# Side-chain edits in a minibinder against a transglycosylase SLT domain

The site on the transglycosylase SLT domain-containing protein of Acinetobacter baumannii posed a problem of mixed chemistry. Its largely helical surface placed nonpolar side chains beside amides and carboxylates, groups that are costly to strip of water unless they find a partner.

Target sequence: GIAKANNFAQIESLYGLPAGTLAALILQESGADAGARSPTGAIGLFQTTSVFRKQYGLNAKSSTEEIATAAAKDLSKHLADFGAMDKALMAYNAGAGGLRTYLKGGLSDSKRK

Starting minibinder, 93 residues: MTKKERVDMMTSQAGLMVLTQVVGAFGQDEEVMKKVRKFAKANHKFKKNPDKYPAEQAAKLDELLAAVAKRDPAAAKRMRDMYNSMVQEAKNQ

This is the structural model for those sequences.
């Protein structure tokens, strides 16, 4: 499926992520629906926001593999910053600031991707 | 942020951690992967509207972990324990 066609295992290995991370993420974020769009403007398999896309140089011509690589880079950075995969996934979803607020006892207004 | 909001957010995140581990260990097992897809959908719906879907999310997690337990009962126990621990941590804050 999508994971094999877009080299998710190789990307996960390159960025030090557990096997299955990217496939699980797209199932959770979009139901693996490339056409998914949230009310707040997140798009595609990985539900990327405009801010995320600017940060990682993504645009309408970006391939699924390129977008997966950006997601893996972002997760890898969060994994290095927070030391645990559960926290890296939270930071991906809520932003590093949102995660830090949660860890201090609350997310009052989460800017989820 | 209310305690309920914190617990709901962590419940969704714990579900994602289970999905990651199951896909990583059982990604070539189509019977398990069918349960993965059903739970992923329920977990996504729960994330978007936690007041409407807590029973569906819980039921699909149970079905997924039952399928995992048929292959590797120790893995299913570890995944359930991790899930429960993450949710309990949120309740304790």
């Amino acid at each position: 499926g999508i994971a094999k066609a877009n080299n998710f295992a190789q990307i996960e290995s390159l960025y030090g992520l557990p096997a299955g991370t990217l496939a699980a993420l797209i199932l959770q974020e979009s139901g693996a629906d490339a056409g998914a769009r949230s009310p707040t403007g997140a798009i595609g398999l990985f539900q990327t926001t405009s801010v995320f896309r600017k940060q990682y140089g993504l645009n309408a011509k970006s391939s699924t593999e390129e977008i997966a690589t950006a997601a893996a880079k972002d997760l890898s950075k969060h994994l290095a910053d927070f030391g645990a995969m559960d926290k890296a996934l939270m930071a991906y979803n809520a932003g590093a600031g949102g995660l830090r607020t949660y860890l201090k006892g609350g997310l009052s207004d989460s800017k989820r991707k | 942020m209310t305690k309920k909001e914190r617990v709901d957010m962590m419940t969704s995140q714990a579900g994602l951690m289970v999905l990651t581990q199951v896909v990583g260990a059982f990604g070539q097992d189509e019977e398990v992967m069918k349960k993965v897809r059903k739970f992923a959908k329920a977990n996504h719906k729960f994330k978007k509207n936690p007041d409407k879907y807590p029973a569906e999310q819980a039921a699909k997690l149970d079905e997924l972990l039952a399928a995992v337990a048929k292959r590797d009962p120790a893995a299913a126990k570890r995944m359930r324990d991790m899930y429960n621990s993450m949710v309990q941590e949120a309740k304790n804050q």

All structures and binding effects came from computation, with no experimental measurement. Each trial edited the best design so far, called the incumbent, and edits were carried forward only when they improved on it.

## 1. L16Y and T20V

The L16Y/T20V variant was computed to preserve affinity. In the binder's first helix, Tyr16 kept leucine's contacts with target Leu25, Gln28 and Leu89 but lost Ala24. Val20 met target Ala24, whereas threonine had met Thr21, so packing was rearranged without evident benefit.

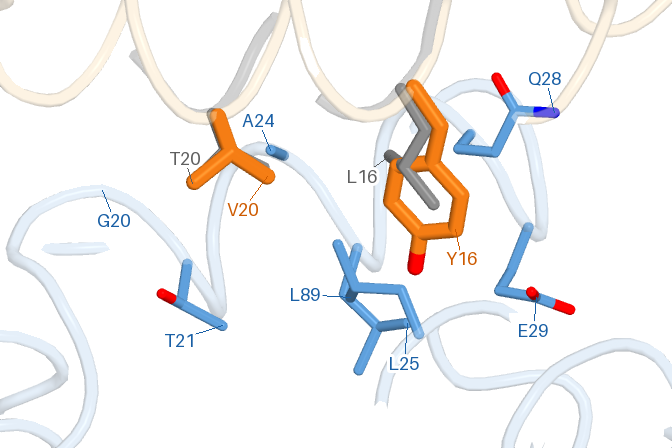
L16Y and T20V near target Thr21, Ala24, Gln28 and Leu89, with old side chains gray, new ones orange and target residues blue. Only one of the repeated predictions is pictured each time, with dashes for its possible hydrogen bonds; the text follows the consensus of the predictions, so the two can differ.

## 2. R6Q

Against the incumbent, R6Q was predicted to leave binding about unchanged. Binder Arg6 had rested on target Tyr102 and Gly105 and hydrogen-bonded to the Gly105 backbone. Glutamine retained only the tyrosine contact, suggesting that the bond contributed little.

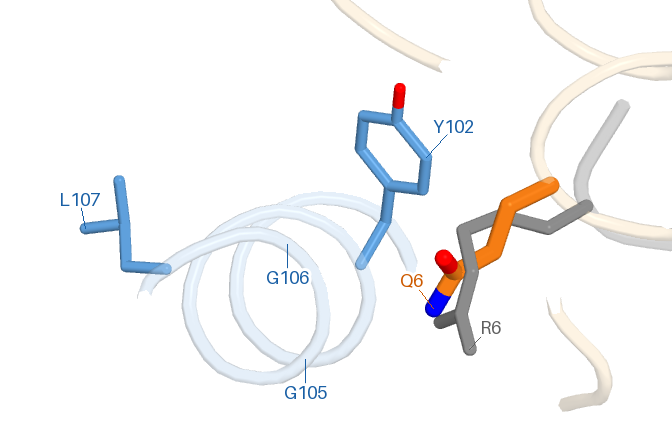
R6Q beside target Tyr102, Gly105 and Gly106.

## 3. V23I and Q28D

Together, V23I and Q28D were predicted to benefit binding, and the variant became the incumbent. In helix 1, Val23 had reached only target Gly20, while isoleucine also covered Ala23 and Ala24. Its extra carbon plausibly suited the shallow surface formed by these small residues. Binder loop position 28 made no stable contact before or after, although its contribution was not isolated. Elsewhere, binder Leu16 lost contact with target Leu25.

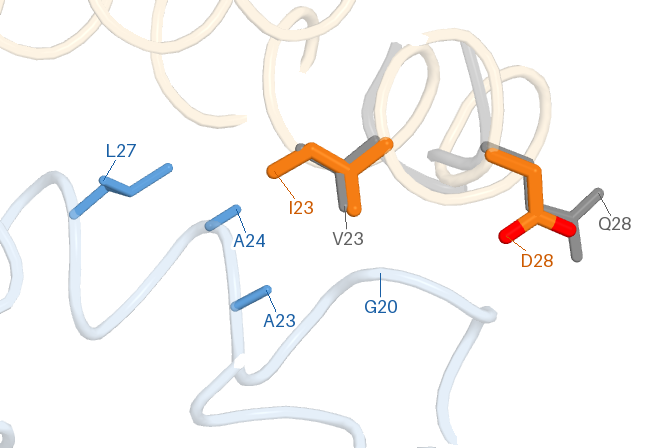
V23I and Q28D, shown with target Gly20, Ala23, Ala24 and Leu27.

## 4. M1N

After M1N, the binder was expected to match the incumbent in affinity. The terminal methionine had lacked a steady partner, and asparagine only grazed target Thr101. A new hydrogen bond from binder Lys47 to target Asn93 brought no apparent advantage.

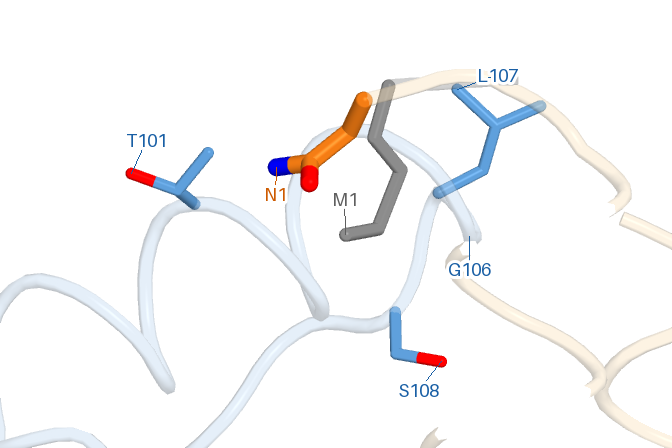
M1N near target Thr101, Gly106 and Leu107.

## 5. N43I

Variant N43I was modelled as affinity-preserving. In helix 2, the hydrogen bond from Asn43 to target Gln28 gave way to isoleucine packing on the same residue. The binder's Ser12 backbone gained a bond to that glutamine, and its Leu16 and Leu19 settled against target Leu25 and Ala24, respectively, perhaps offsetting the loss.

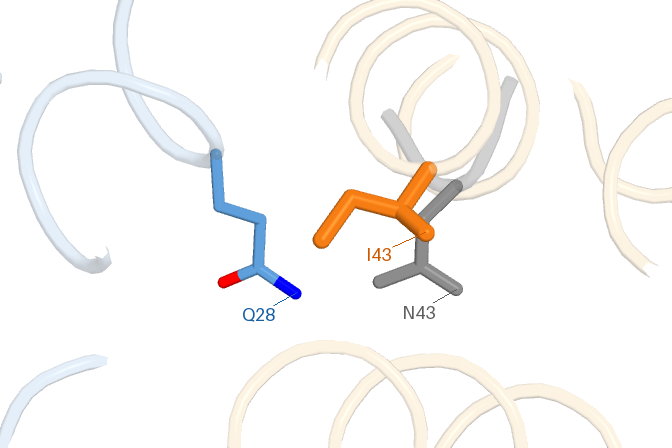
N43I beside target Gln28.

## 6. I23V and V36T

Against the incumbent, I23V with V36T was predicted to yield a poorer binder. Val23 kept target Gly20 but surrendered Ala23 and Ala24. Position 36 in helix 2 only brushed target Leu27 with either side chain, while binder Arg37 gained packing there. The shorter side chain at 23 was the likelier cause, though a cost from threonine could not be excluded.

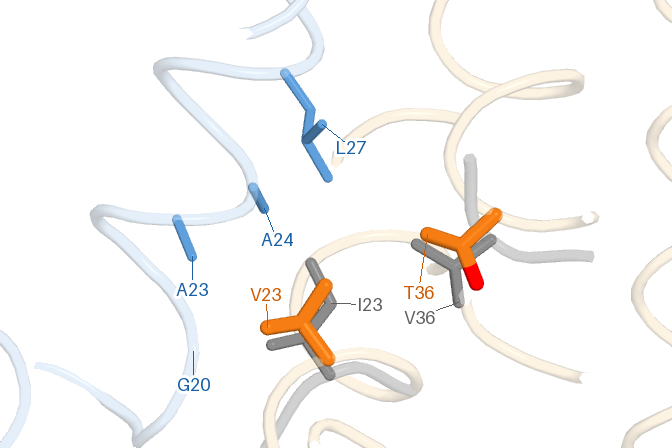
I23V and V36T with target Gly20, Ala23, Ala24 and Leu27.

## 7. K47N

Relative to the incumbent, K47N was predicted to be neutral for binding. Lys47 in helix 2 had lain at the fringe of target Gln28, Glu29 and Asn93, and asparagine just reached Gln28. The starting design's salt bridge to target Glu29 was already absent, so there was probably little to lose.

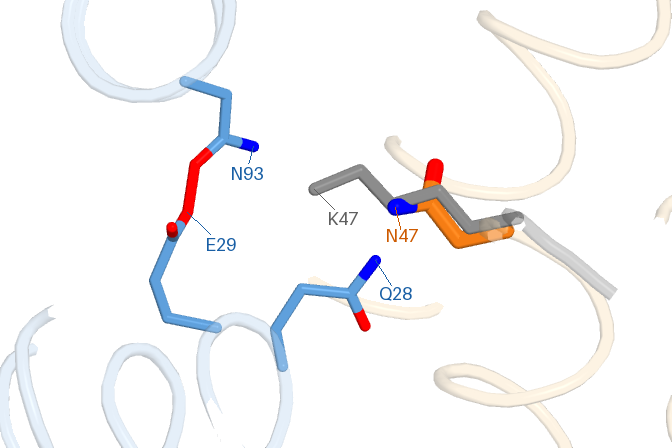
K47N near target Gln28, Glu29 and Asn93.

## 8. M9F and H44Y

After M9F and H44Y, computed affinity stayed level with the incumbent's. Phe9 in helix 1 retained target Met90 but lost Tyr102. In helix 2, His44 had hydrogen-bonded to the target Gln28 backbone, whereas tyrosine lay against Gln28, Ser30 and Gly31 without that bond. Gains and losses may have cancelled.

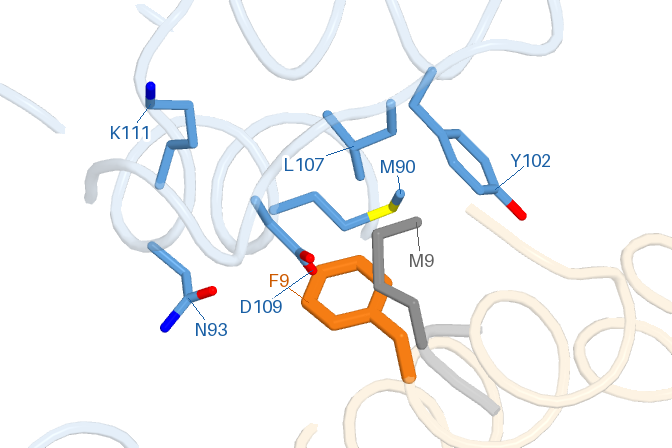
M9F among target Met90, Asn93 and Tyr102.

## 9. L19I and I23R

The L19I/I23R variant was modelled as strongly affinity-lowering. Binder Leu19 had skimmed target Ala24 and Gln28, while Ile23 had covered Gly20, Ala23 and Ala24. The variant could not be placed reliably, leaving its contacts unknown. A long, charged arginine probably fitted that nonpolar patch poorly, but the edits were not separated.

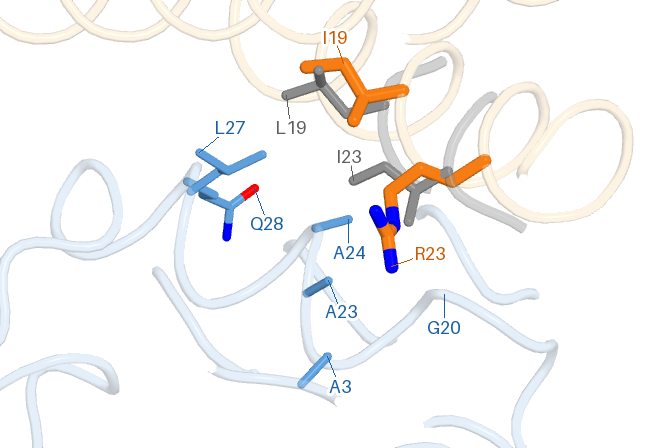
I23R and L19I with target Gly20, Ala23, Ala24 and Gln28.

## 10. Q13L and H44R

Against the incumbent, Q13L with H44R was predicted to produce a far better binder, and both edits were carried forward. In helix 1, Gln13 had contacted only target Met90, whereas leucine added Asp86 and Leu89. Binder Arg44 preserved histidine's hydrogen bond to the target Gln28 backbone and also packed against Gln28 and Ser30. Leucine plausibly buried more nonpolar surface while arginine combined reach with hydrogen-bond donation, but their individual shares were unresolved.

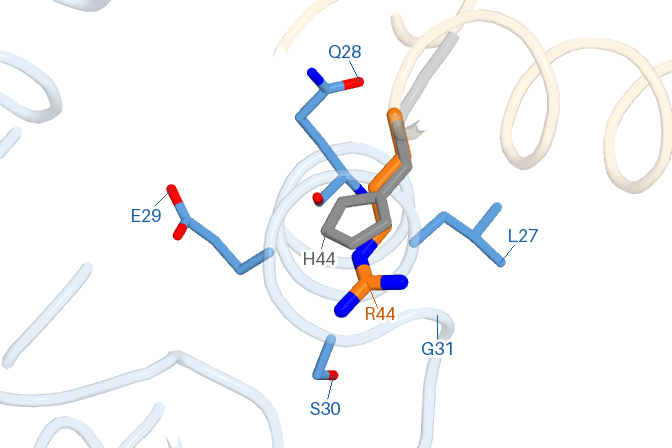
H44R beside target Gln28, Glu29 and Ser30.

## 11. A40R and Q93M

Relative to the new incumbent, A40R with Q93M was predicted to be highly detrimental to binding. Ala40 in helix 2 had sat against target Leu27, and the binder's terminal Gln93 against target Gly106. No dependable bound arrangement emerged for the variant. Crowding by arginine in a space suited to alanine was a plausible but unconfirmed cause.

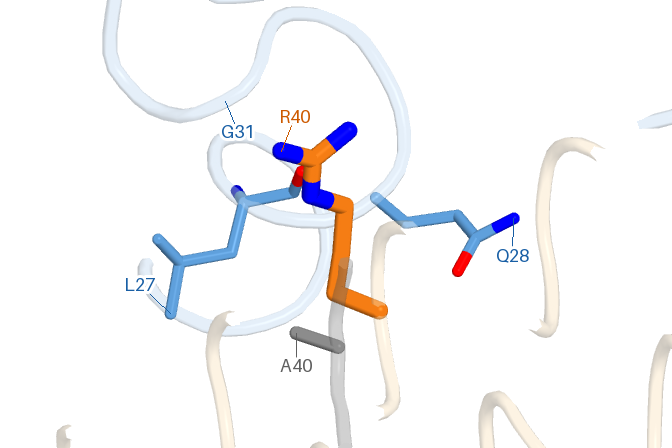
A40R near target Leu27, Gln28 and Gly31.

## 12. R44D and Q93F

After R44D and Q93F, the binder was expected to show a large loss in affinity. Asp44 scarcely reached target Gln28, forfeiting arginine's packing and backbone hydrogen bond. A short carboxylate cannot donate that bond and might have been repelled by target Glu29. Binder Phe93 kept target Gly106 and added Tyr102, which pointed suspicion toward position 44.

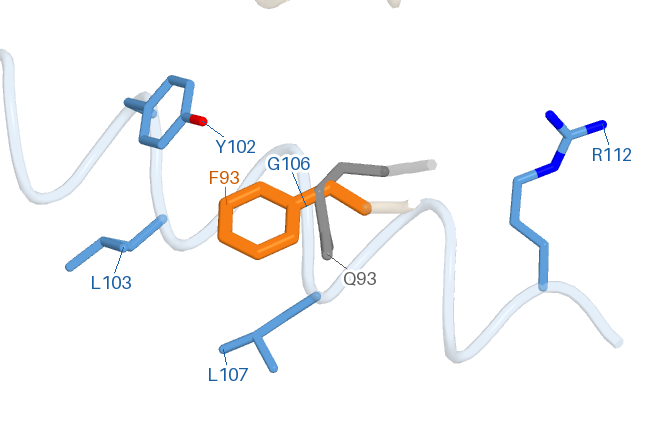
Q93F with target Tyr102, Leu103 and Gly106.

## 13. I23V and R44H

The double reversion I23V/R44H was computed to lower affinity greatly. Binder Val23 again lost target Ala23 and Ala24. His44 held the bond to the target Gln28 backbone but lacked arginine's packing against Gln28 and Ser30. Because the bond survived, reduced surface coverage at one or both positions seemed responsible.

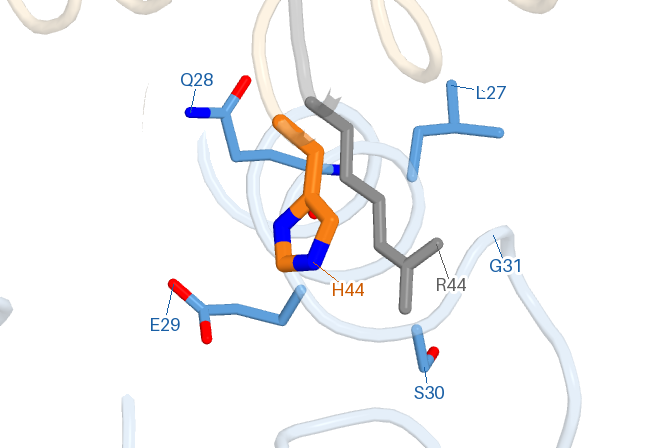
R44H beside target Gln28, Glu29 and Ser30.

## 14. M10K and L19V

Against the incumbent, M10K with L19V was predicted to give a comparable binder. In helix 1, Met10 had leaned on target Tyr102, while lysine made only glancing contact with it and Asp86. Binder Val19 engaged target Ala24 more fully than leucine had, possibly compensating.

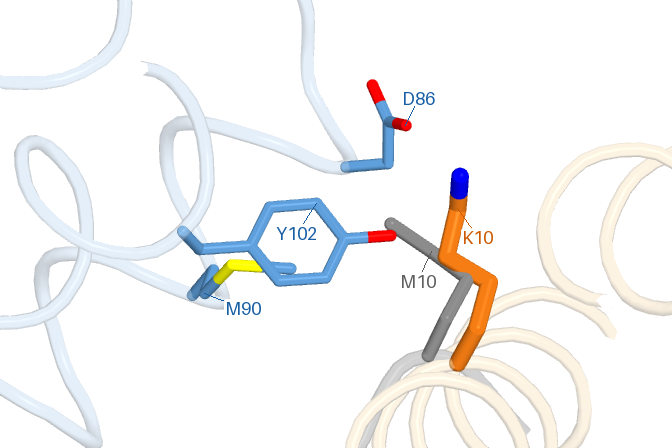
M10K near target Asp86, Met90 and Tyr102.

## 15. L13S and R44I

L13S with R44I was predicted to harm binding relative to the incumbent. Binder Ser13 kept target Met90 and hydrogen-bonded to Asn93 but lost Asp86 and Leu89. Ile44 still touched target Gln28, without the backbone bond or the Ser30 contact. Binder Ser12 also bonded to target Asn93, and Met9 reached target Ala94 and Gly98, but these additions apparently failed to replace what was lost.

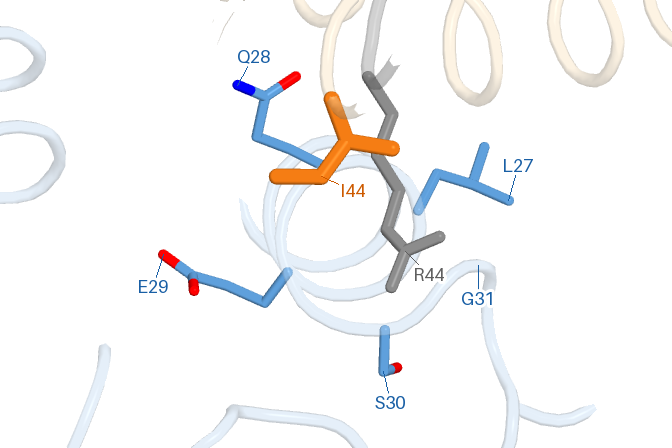
R44I with target Gln28, Ser30 and Gly31.

## 16. T20I

After T20I, the binder was expected to show a gain in affinity, and it became the incumbent. Thr20 in helix 1 had contacted only target Thr21. Isoleucine kept that contact and extended to Ala24 and Leu89, probably filling a nonpolar space between the target's helices. The shorter valine, tried alongside L16Y, had reached only Ala24.

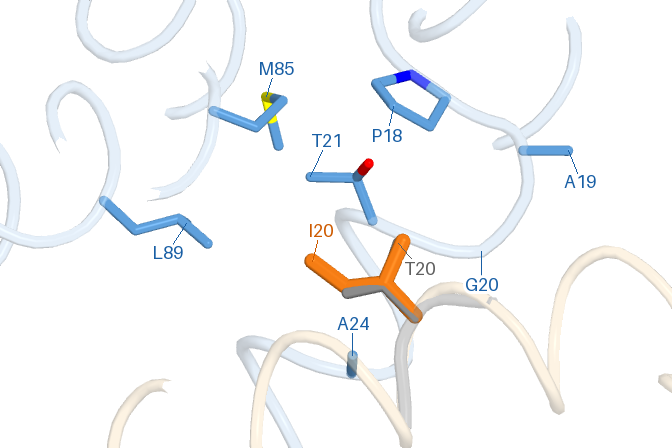
T20I among target Thr21, Ala24, Met85 and Leu89.

## 17. M17Q and Q93S

The M17Q/Q93S variant was modelled as affinity-preserving. Gln17 in helix 1 kept target Leu89 but lost Met85, and terminal Ser93 left target Gly106 for a faint contact with Tyr102. Target Asp86 lost binder Leu13 and gained binder Met86. The contacts did not clearly explain this tolerance.

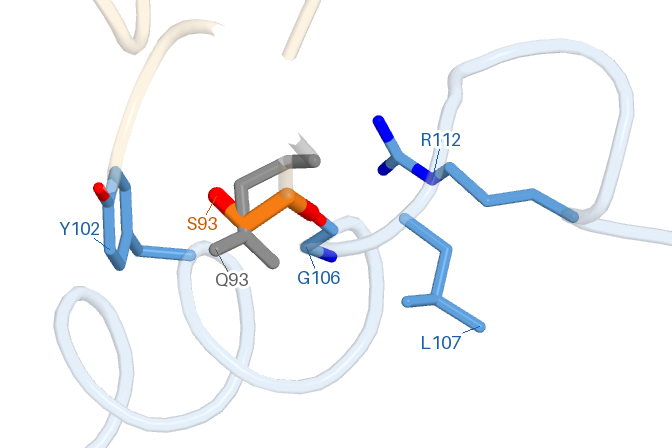
Q93S near target Tyr102, Gly106 and Leu107.

## 18. L19E

Against the incumbent, L19E was predicted to leave binding essentially the same. Like leucine, binder Glu19 only skirted target Ala24 and Gln28, and it also grazed Leu27. At this edge of helix 1, the charge could presumably remain hydrated.

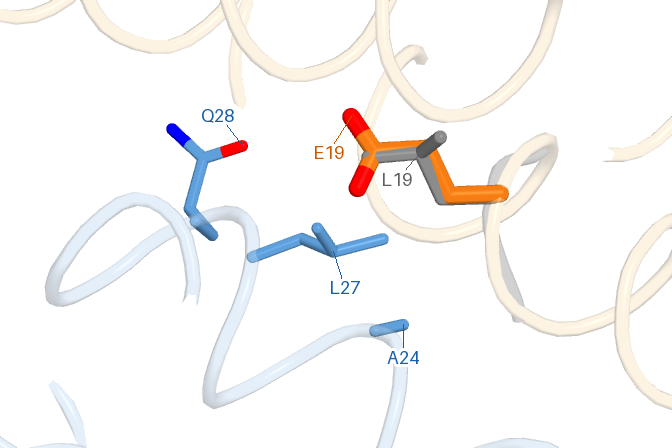
L19E beside target Ala24, Leu27 and Gln28.

## 19. M9Q and R37H

M9Q with R37H was predicted to be neutral for binding relative to the incumbent. Binder Gln9 traded methionine's packing against target Met90 for marginal contact with Met90 and Tyr102. His37 in helix 2 rested on target Leu27, which arginine had hardly reached. The effects may have been small or offsetting.

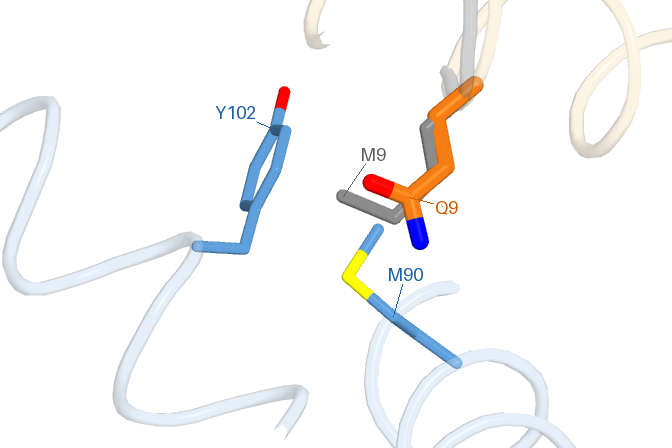
M9Q near target Met90 and Tyr102.

## The final design and the target's preferences

The best design came from trial 16 and carried Q13L, T20I, V23I, Q28D and H44R. It was predicted to bind far better than the starting design, with a confidently modelled interface.

Final sequence: MTKKERVDMMTSLAGLMVLIQVIGAFGDDEEVMKKVRKFAKANRKFKKNPDKYPAEQAAKLDELLAAVAKRDPAAAKRMRDMYNSMVQEAKNQ

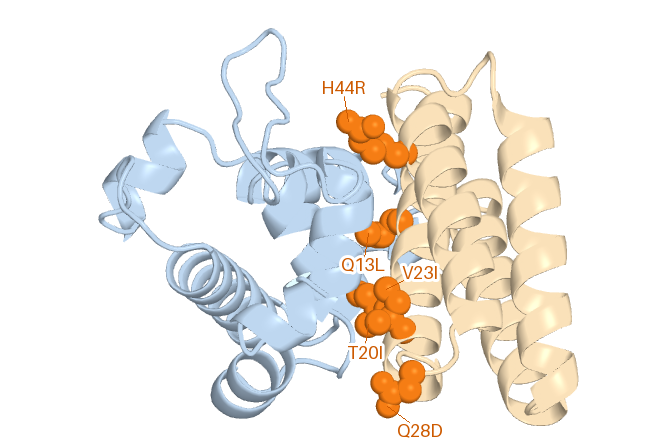
The final complex, with the target pale blue, the binder pale orange and side chains that differ from the start as orange spheres.

The predictions favored an aliphatic face on binder helix 1: leucine at 13 against target Leu89 and Met90, isoleucine at 20 spanning Thr21, Ala24 and Leu89, and isoleucine at 23 over Gly20, Ala23 and Ala24. Binder Leu16 and Met17 completed this face, though both tolerated replacement in paired edits. On helix 2, they favored a long hydrogen-bond donor, arginine, at 44 against target Gln28, although only its packing persisted in the final model. Of the retained edits, only T20I was tested alone.

Binder positions 1, 6, 9, 10, 43 and 47 accepted the replacements tried, and 19 accepted a charge. With the caution that every loss involved paired edits, the predictions argued against valine or arginine at 23, a small polar residue at 13, a bulky charged residue in place of Ala40, and a shorter or acidic residue in place of Arg44.